# Reading a minibinder interface on a molybdopterin synthase subunit

The target is the sulfur carrier subunit of molybdopterin synthase from Alphaproteobacteria, a small protein that supplies sulfur for molybdenum cofactor synthesis.

Target sequence: MKIIYFANMKQIIGINEESFELKKEIKVRELIDILKKRNENYSLAFNKSNIQCAVNCKYVDRNFVIKNTDEIAFFPPVTGG

Starting binder, 79 residues: GRSRARSVIKIFLEEIEQEQRKTTTTTKATETEALEVLLSLLENPSNIKKKKKKIEEIERRLSRRLRKLFKIIISIISQ

This is the structural model for those sequences.
């Protein structure tokens, strides 16, 4: 699958996108848990509350089930609301 | 909701600024047009169906990263 980072998450992680191989269908929250454990930059980027996601450009919550053909985007909440 | 859509529009604007620093292109007109459509849809979300052809035209003309953000914002507004 493809993972895309926007805004401050791109800057903290240091890349704008990456390929990731899913062995089975998982929930978005499970993918986040995997990514948080990679290194300190991933942990920092994903430890922010309310990190938001879209799958195939559709806004979804963390219970959404993803498959290896999907594309997911992660982006932070914007302060000022 | 509207607050979430406005948050992603801010991300869209930040991405536009980053792309503009790299190139001078006719896509600036497309970027302005896209922003106007997004703001119009925030004001009246029922217009998504009425503006479907315009939305699709803009999607084809945006860069890959901007197109993804544009689609995400429309998804949020339509929910």

The target site spans strands bearing I4, F6, A54 and F75, and loops bearing C57, Y59 and V78. Charged target residues, including K10, E17 and E71, lie alongside. The binder meets this surface mainly with helices 1 and 4.

Every structure and outcome here comes from computation, and no affinity has been measured. Each design makes replacements in the template, the best binder so far, and is compared with it.

## 1. R4Q and R65Q

Here is the call for R4Q with R65Q: predicted binding is sharply down. In helix 1, Q4 still touches target Y59 but lacks arginine's hydrogen bond to it. In helix 4, Q65 keeps contact with target F6 but loses the hydrogen bonds to target Y5 and N16. Binder S75 also loses its bond to target Y59. The thinner hydrogen bonding plausibly explains the drop.

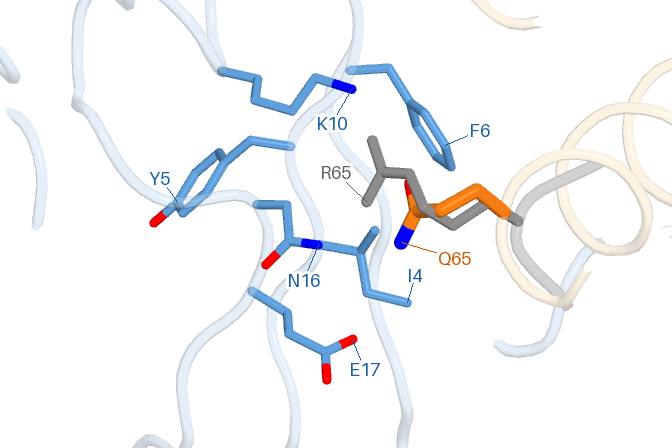
R65Q is shown near target Y5, F6 and N16, with the old side chain gray, the new one orange and target residues blue. Dashes in these pictures mark polar contacts in a single prediction; a bond that most other predictions lack is treated as absent in the text.

## 2. R64A and K71F

With R64A and K71F in place, modelled binding is weaker than for the template. Both sit in helix 4. Alanine gives up the salt bridge to target E17, while F71 touches target C57 just as lysine does. The bridge may be worth more than relief from R64's like-charged neighbor, target K2.

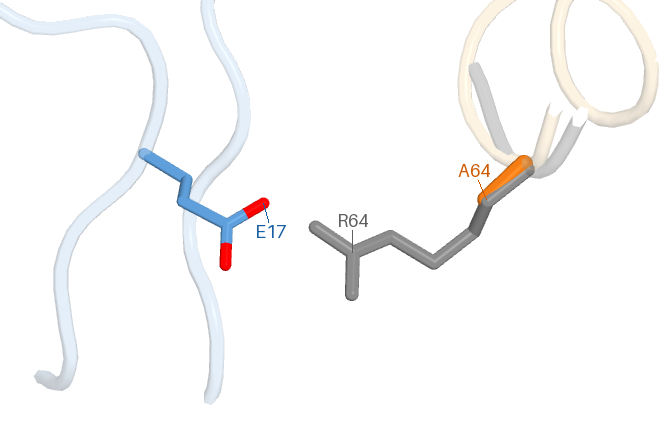
R64A is shown beside target E17.

## 3. E14D, E15Q and L69M

The thing to know about E14D, E15Q and L69M is that together they weaken the predicted interaction. Position 14 loses only a glancing contact with target A7, and M69 rests on target F6 as leucine does. Neutral Q15 cannot keep the salt bridge to target K10, making it the likeliest cause.

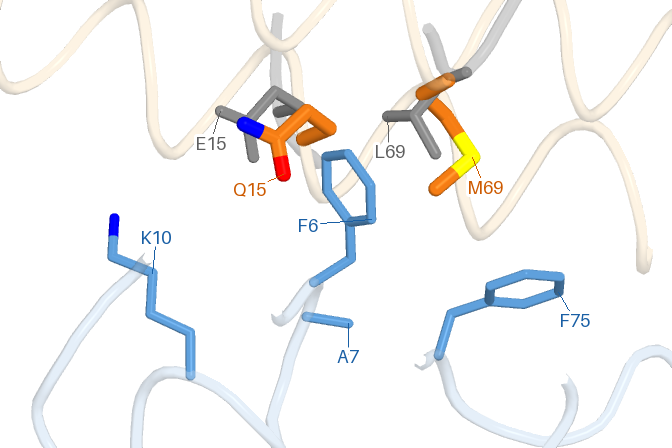
E15Q and L69M are shown with target F6, A7, K10 and F75.

## 4. I11H, Q18Y and K68H

For I11H, Q18Y and K68H, the call is a steep fall in predicted binding. H11 leaves target A7 and gains a hydrogen bond to the backbone of target P76. Y18 leans on target K10 without glutamine's hydrogen bond, and H68 drops the salt bridge to target E71. Binder S75 and Q79 both release the backbone of target Y59. The losses are too widespread to assign to one replacement.

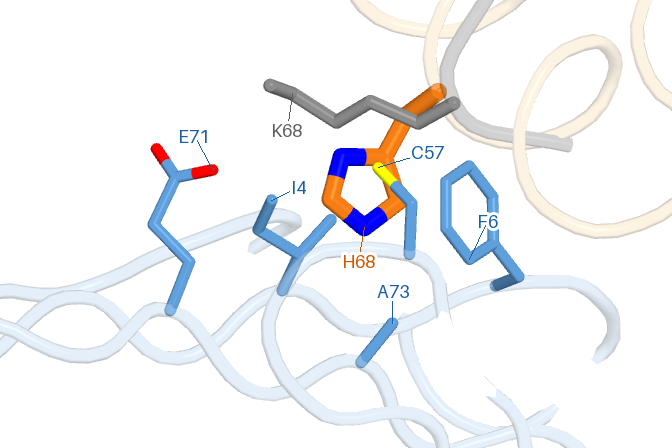
K68H is shown among target I4, C57 and E71.

## 5. E15Q, L69E and Q79W

With E15Q, L69E and Q79W, computed binding is far weaker than for the template. The binder cannot be placed reliably, so we reason from the old contacts. E15 pairs with target K10, L69 covers target F6, and Q79 hydrogen-bonds to the backbone of target Y59. Removing a salt bridge, putting charge against an aromatic ring and adding bulk could each hurt.

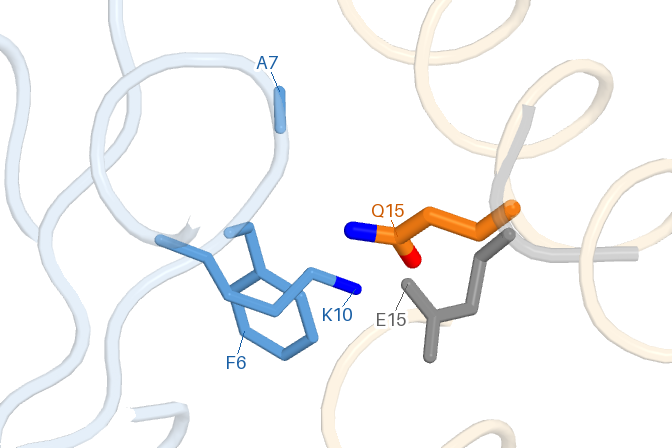
E15Q, laid onto the template's pose, is shown near target F6, A7 and K10.

## 6. R4M, R65W and I72V

Together, R4M, R65W and I72V greatly weaken the predicted interaction. M4 lies against target Q52 and Y59, without arginine's hydrogen bond. W65 spreads over target I4, F6 and E17 but loses the bonds to target Y5 and N16. V72 keeps isoleucine's partners, target A54, C57 and F75, with one carbon fewer. As in design 1, the lost bonds at 65 are a suspect.

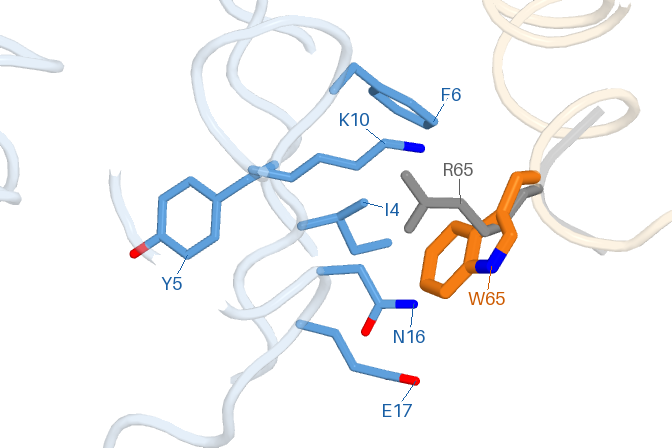
R65W is shown with target I4, Y5, F6, N16 and E17.

## 7. E15R, R64P and I76V

Here is the call for E15R, R64P and I76V: predicted binding is down a long way. R15 puts positive charge beside target K10, probably turning attraction into repulsion. P64 loses the bridge to target E17, and proline tends to disrupt helices. V76 still touches target Y59, although binder Q79 loses its hydrogen bond there.

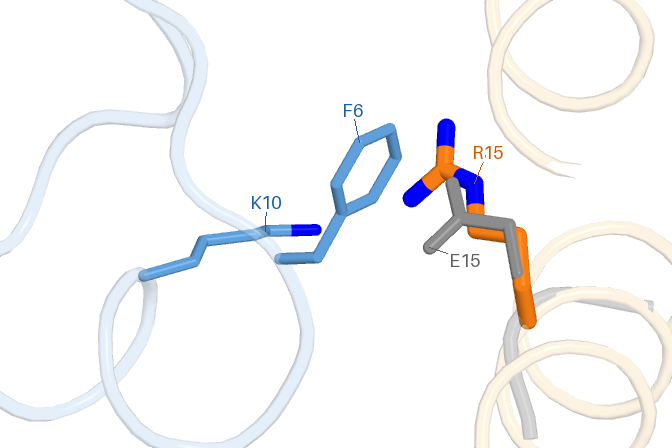
E15R is shown beside target F6 and K10.

## 8. S3V and R4M

With S3V and R4M in place, modelled binding is stronger than for the template. Position 3 makes no lasting contact before or after. M4 trades the hydrogen bond to target Y59 for contact with both Q52 and Y59, and binder Q79 now also rests against that ring. A flexible nonpolar chain may suit this spot, though S3V could contribute. Since R4M also appears in design 6, that loss probably comes from its companions. This design becomes the template.

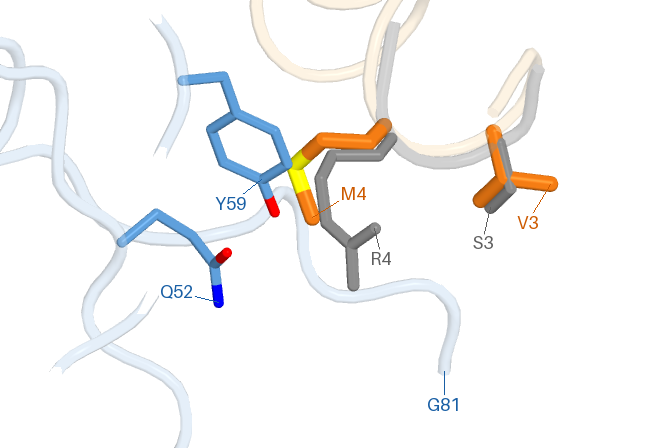
R4M and S3V are shown with target Q52, Y59 and G81.

## 9. K10L, E14V and Q18R

The thing to know about K10L, E14V and Q18R is that they weaken the predicted interaction. Binder L10 gains contact with target V78, while V14 loses a faint touch on target A7. R18 replaces a hydrogen bond to target K10 with a like charge nearby, which probably outweighs the gain.

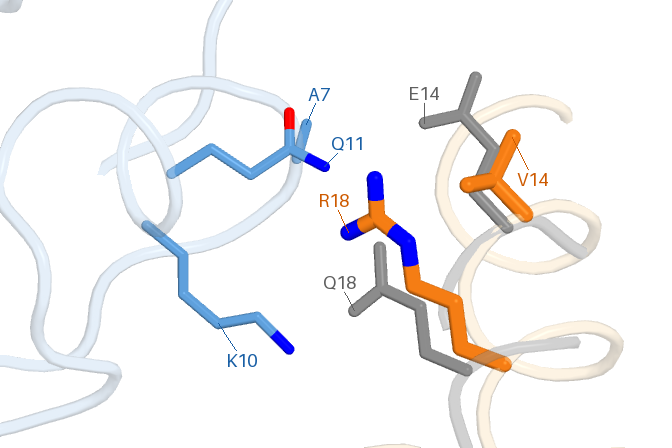
Q18R and E14V are shown near target A7, K10 and Q11.

## 10. T26E, R65L and L69M

For T26E, R65L and L69M, the call is a large drop in predicted binding. Loop position 26 stays off the interface, and positions 65 and 69 both still touch target F6. Leucine, however, cannot supply R65's hydrogen bonds to target Y5 and N16. Their loss recurs with glutamine, tryptophan and leucine, suggesting that they matter.

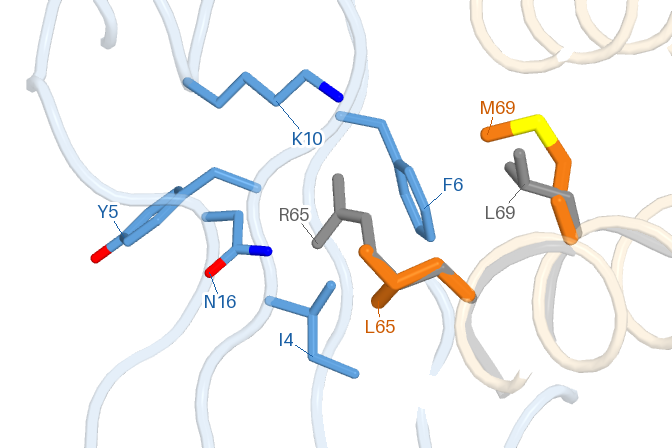
R65L and L69M are shown with target Y5, F6 and N16.

## 11. S7Q and I72V

With S7Q and I72V, computed binding is much weaker than for the template. Q7 still touches target V78 but lacks the hydrogen bond that serine makes to its backbone in this template. V72 keeps target A54, C57 and F75 as neighbors, while binder V8 loses F75. Valine may underfill this patch, or glutamine may fit poorly at 7.

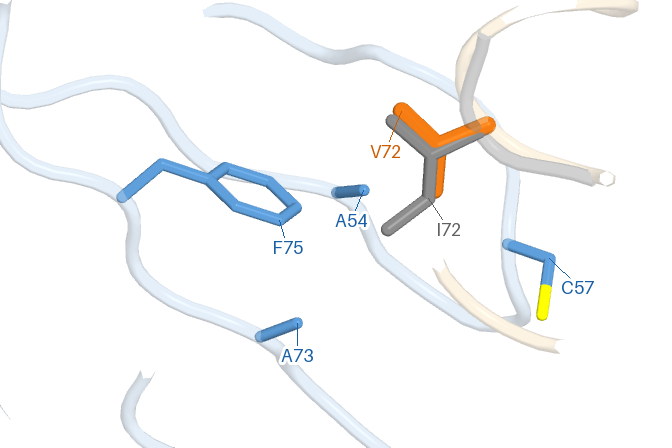
I72V is shown among target A54, C57, A73 and F75.

## 12. M4L and K68I

The pair M4L and K68I leaves the predicted interaction essentially unchanged. L4 keeps methionine's contacts with target Q52 and Y59. I68 gives up target I4 and the E71 salt bridge, keeps C57 and gains F6. Nonpolar contact may compensate for the bridge. Binder S7 also loses its hydrogen bond to target V78, so that bond seems dispensable. The template keeps M4 and K68.

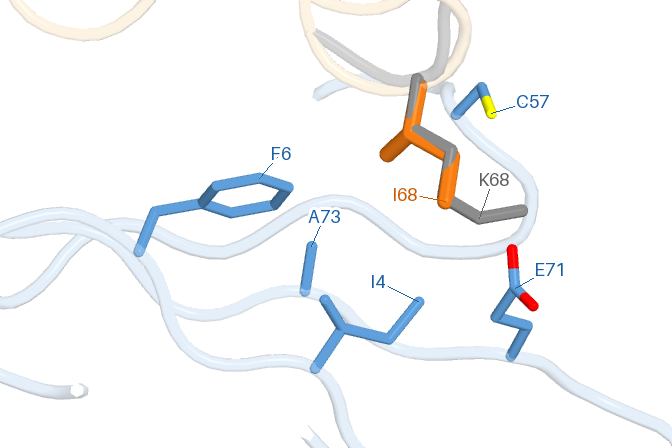
K68I is shown with target I4, F6, C57 and E71.

## 13. I72L and Q79S

Here is the call for I72L with Q79S: predicted binding is far down. L72 adds target K58 and Y59 to isoleucine's partners, but the short S79 loses hold of Y59. Binder S75 and I76 lose that residue too, and M4 leaves target Q52. Either leucine's different branching or the missing glutamine could unsettle this end of the interface.

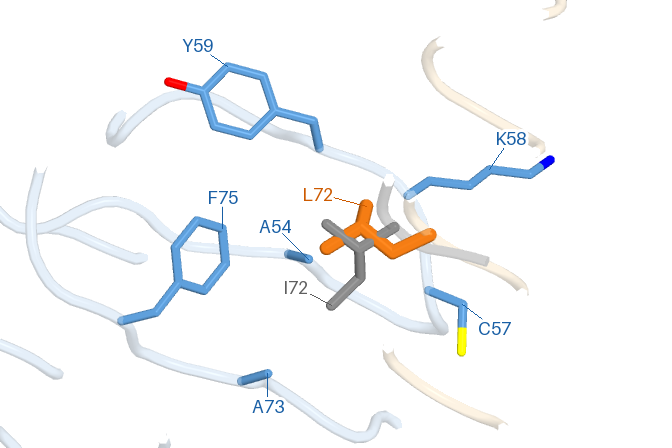
I72L is shown among target A54, C57, K58, Y59 and F75.

## 14. S7F and L69Y

With S7F and L69Y in place, modelled binding is far weaker than for the template. No dependable binding arrangement emerges. In the template, S7 sits against target V78 and L69 against target F6, so large rings may crowd either spot.

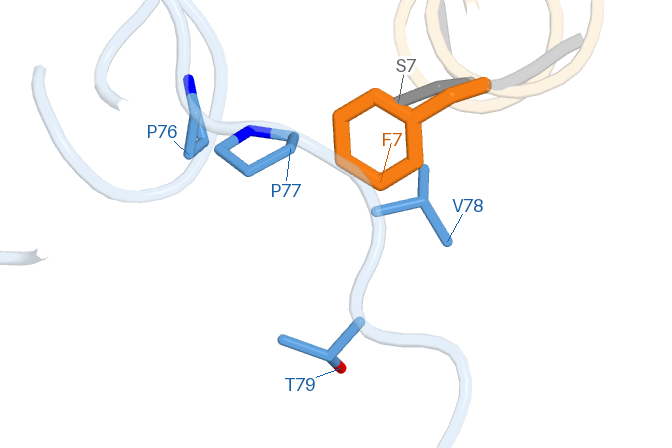
S7F, laid onto the template's pose, is shown near target P76, P77, V78 and T79.

## 15. K10N, F12L and T30V

The thing to know about K10N, F12L and T30V is that together they strengthen the predicted interaction. Binder positions 10 and 12 lie in helix 1 and position 30 in helix 2. None touches the target consistently before or after, so contacts do not explain the gain. This design becomes the template.

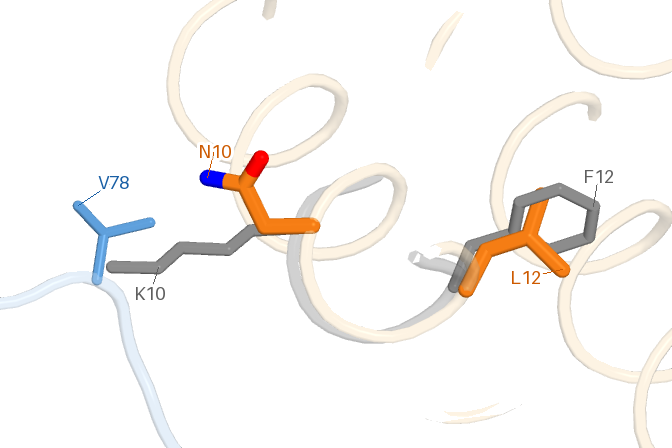
K10N and F12L are shown with target V78.

## 16. I11R and E15K

For I11R and E15K, the call is a large fall in predicted binding. R11 abandons isoleucine's nonpolar partners, target A7, F75 and P76. K15 touches target A7 instead of pairing with target K10. The binder shifts: its E19 takes over the salt bridge, while M4 loses target Q52 and Y59. Positive charge appears to suit these positions poorly.

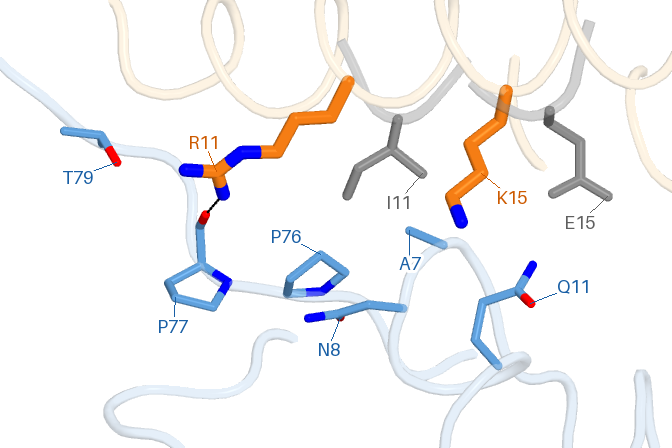
I11R and E15K are shown with the old binder laid onto the new pose, near target A7, Q11, P76 and P77.

## What this target wants

The best binder overall is design 15, which carries S3V, R4M, K10N, F12L and T30V. Its interface is modelled with confidence, and it is predicted to bind better than the starting binder.

Final sequence: GRVMARSVINILLEEIEQEQRKTTTTTKAVETEALEVLLSLLENPSNIKKKKKKIEEIERRLSRRLRKLFKIIISIISQ

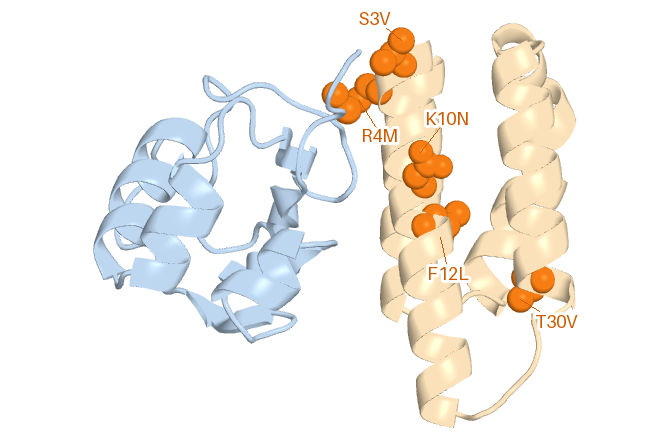
The final complex is shown with the target pale blue, the binder pale orange and side chains that differ from the start as orange spheres.

Because replacements come in groups, preferences at single positions remain inferences. The predictions favor aliphatic side chains at the center: binder I11 against target A7, F75 and P76, L69 against target F6, and I72 against target A54, C57 and F75. They also favor methionine or leucine at binder position 4, beside target Q52 and Y59, and a small serine at 7, beside target V78.

Around that center, they favor matched polar groups. Binder R65 hydrogen-bonds to target Y5 and N16, R64 pairs with target E17, and E15 and Q18 engage target K10. Binder S75 and Q79 hold the backbone of target Y59. Position 68 appears to accept either lysine or isoleucine.

The predictions argue against positive charge facing target K10, charge at binder positions 11 or 69, extra bulk at 7 or 69, and replacing R65 or I72.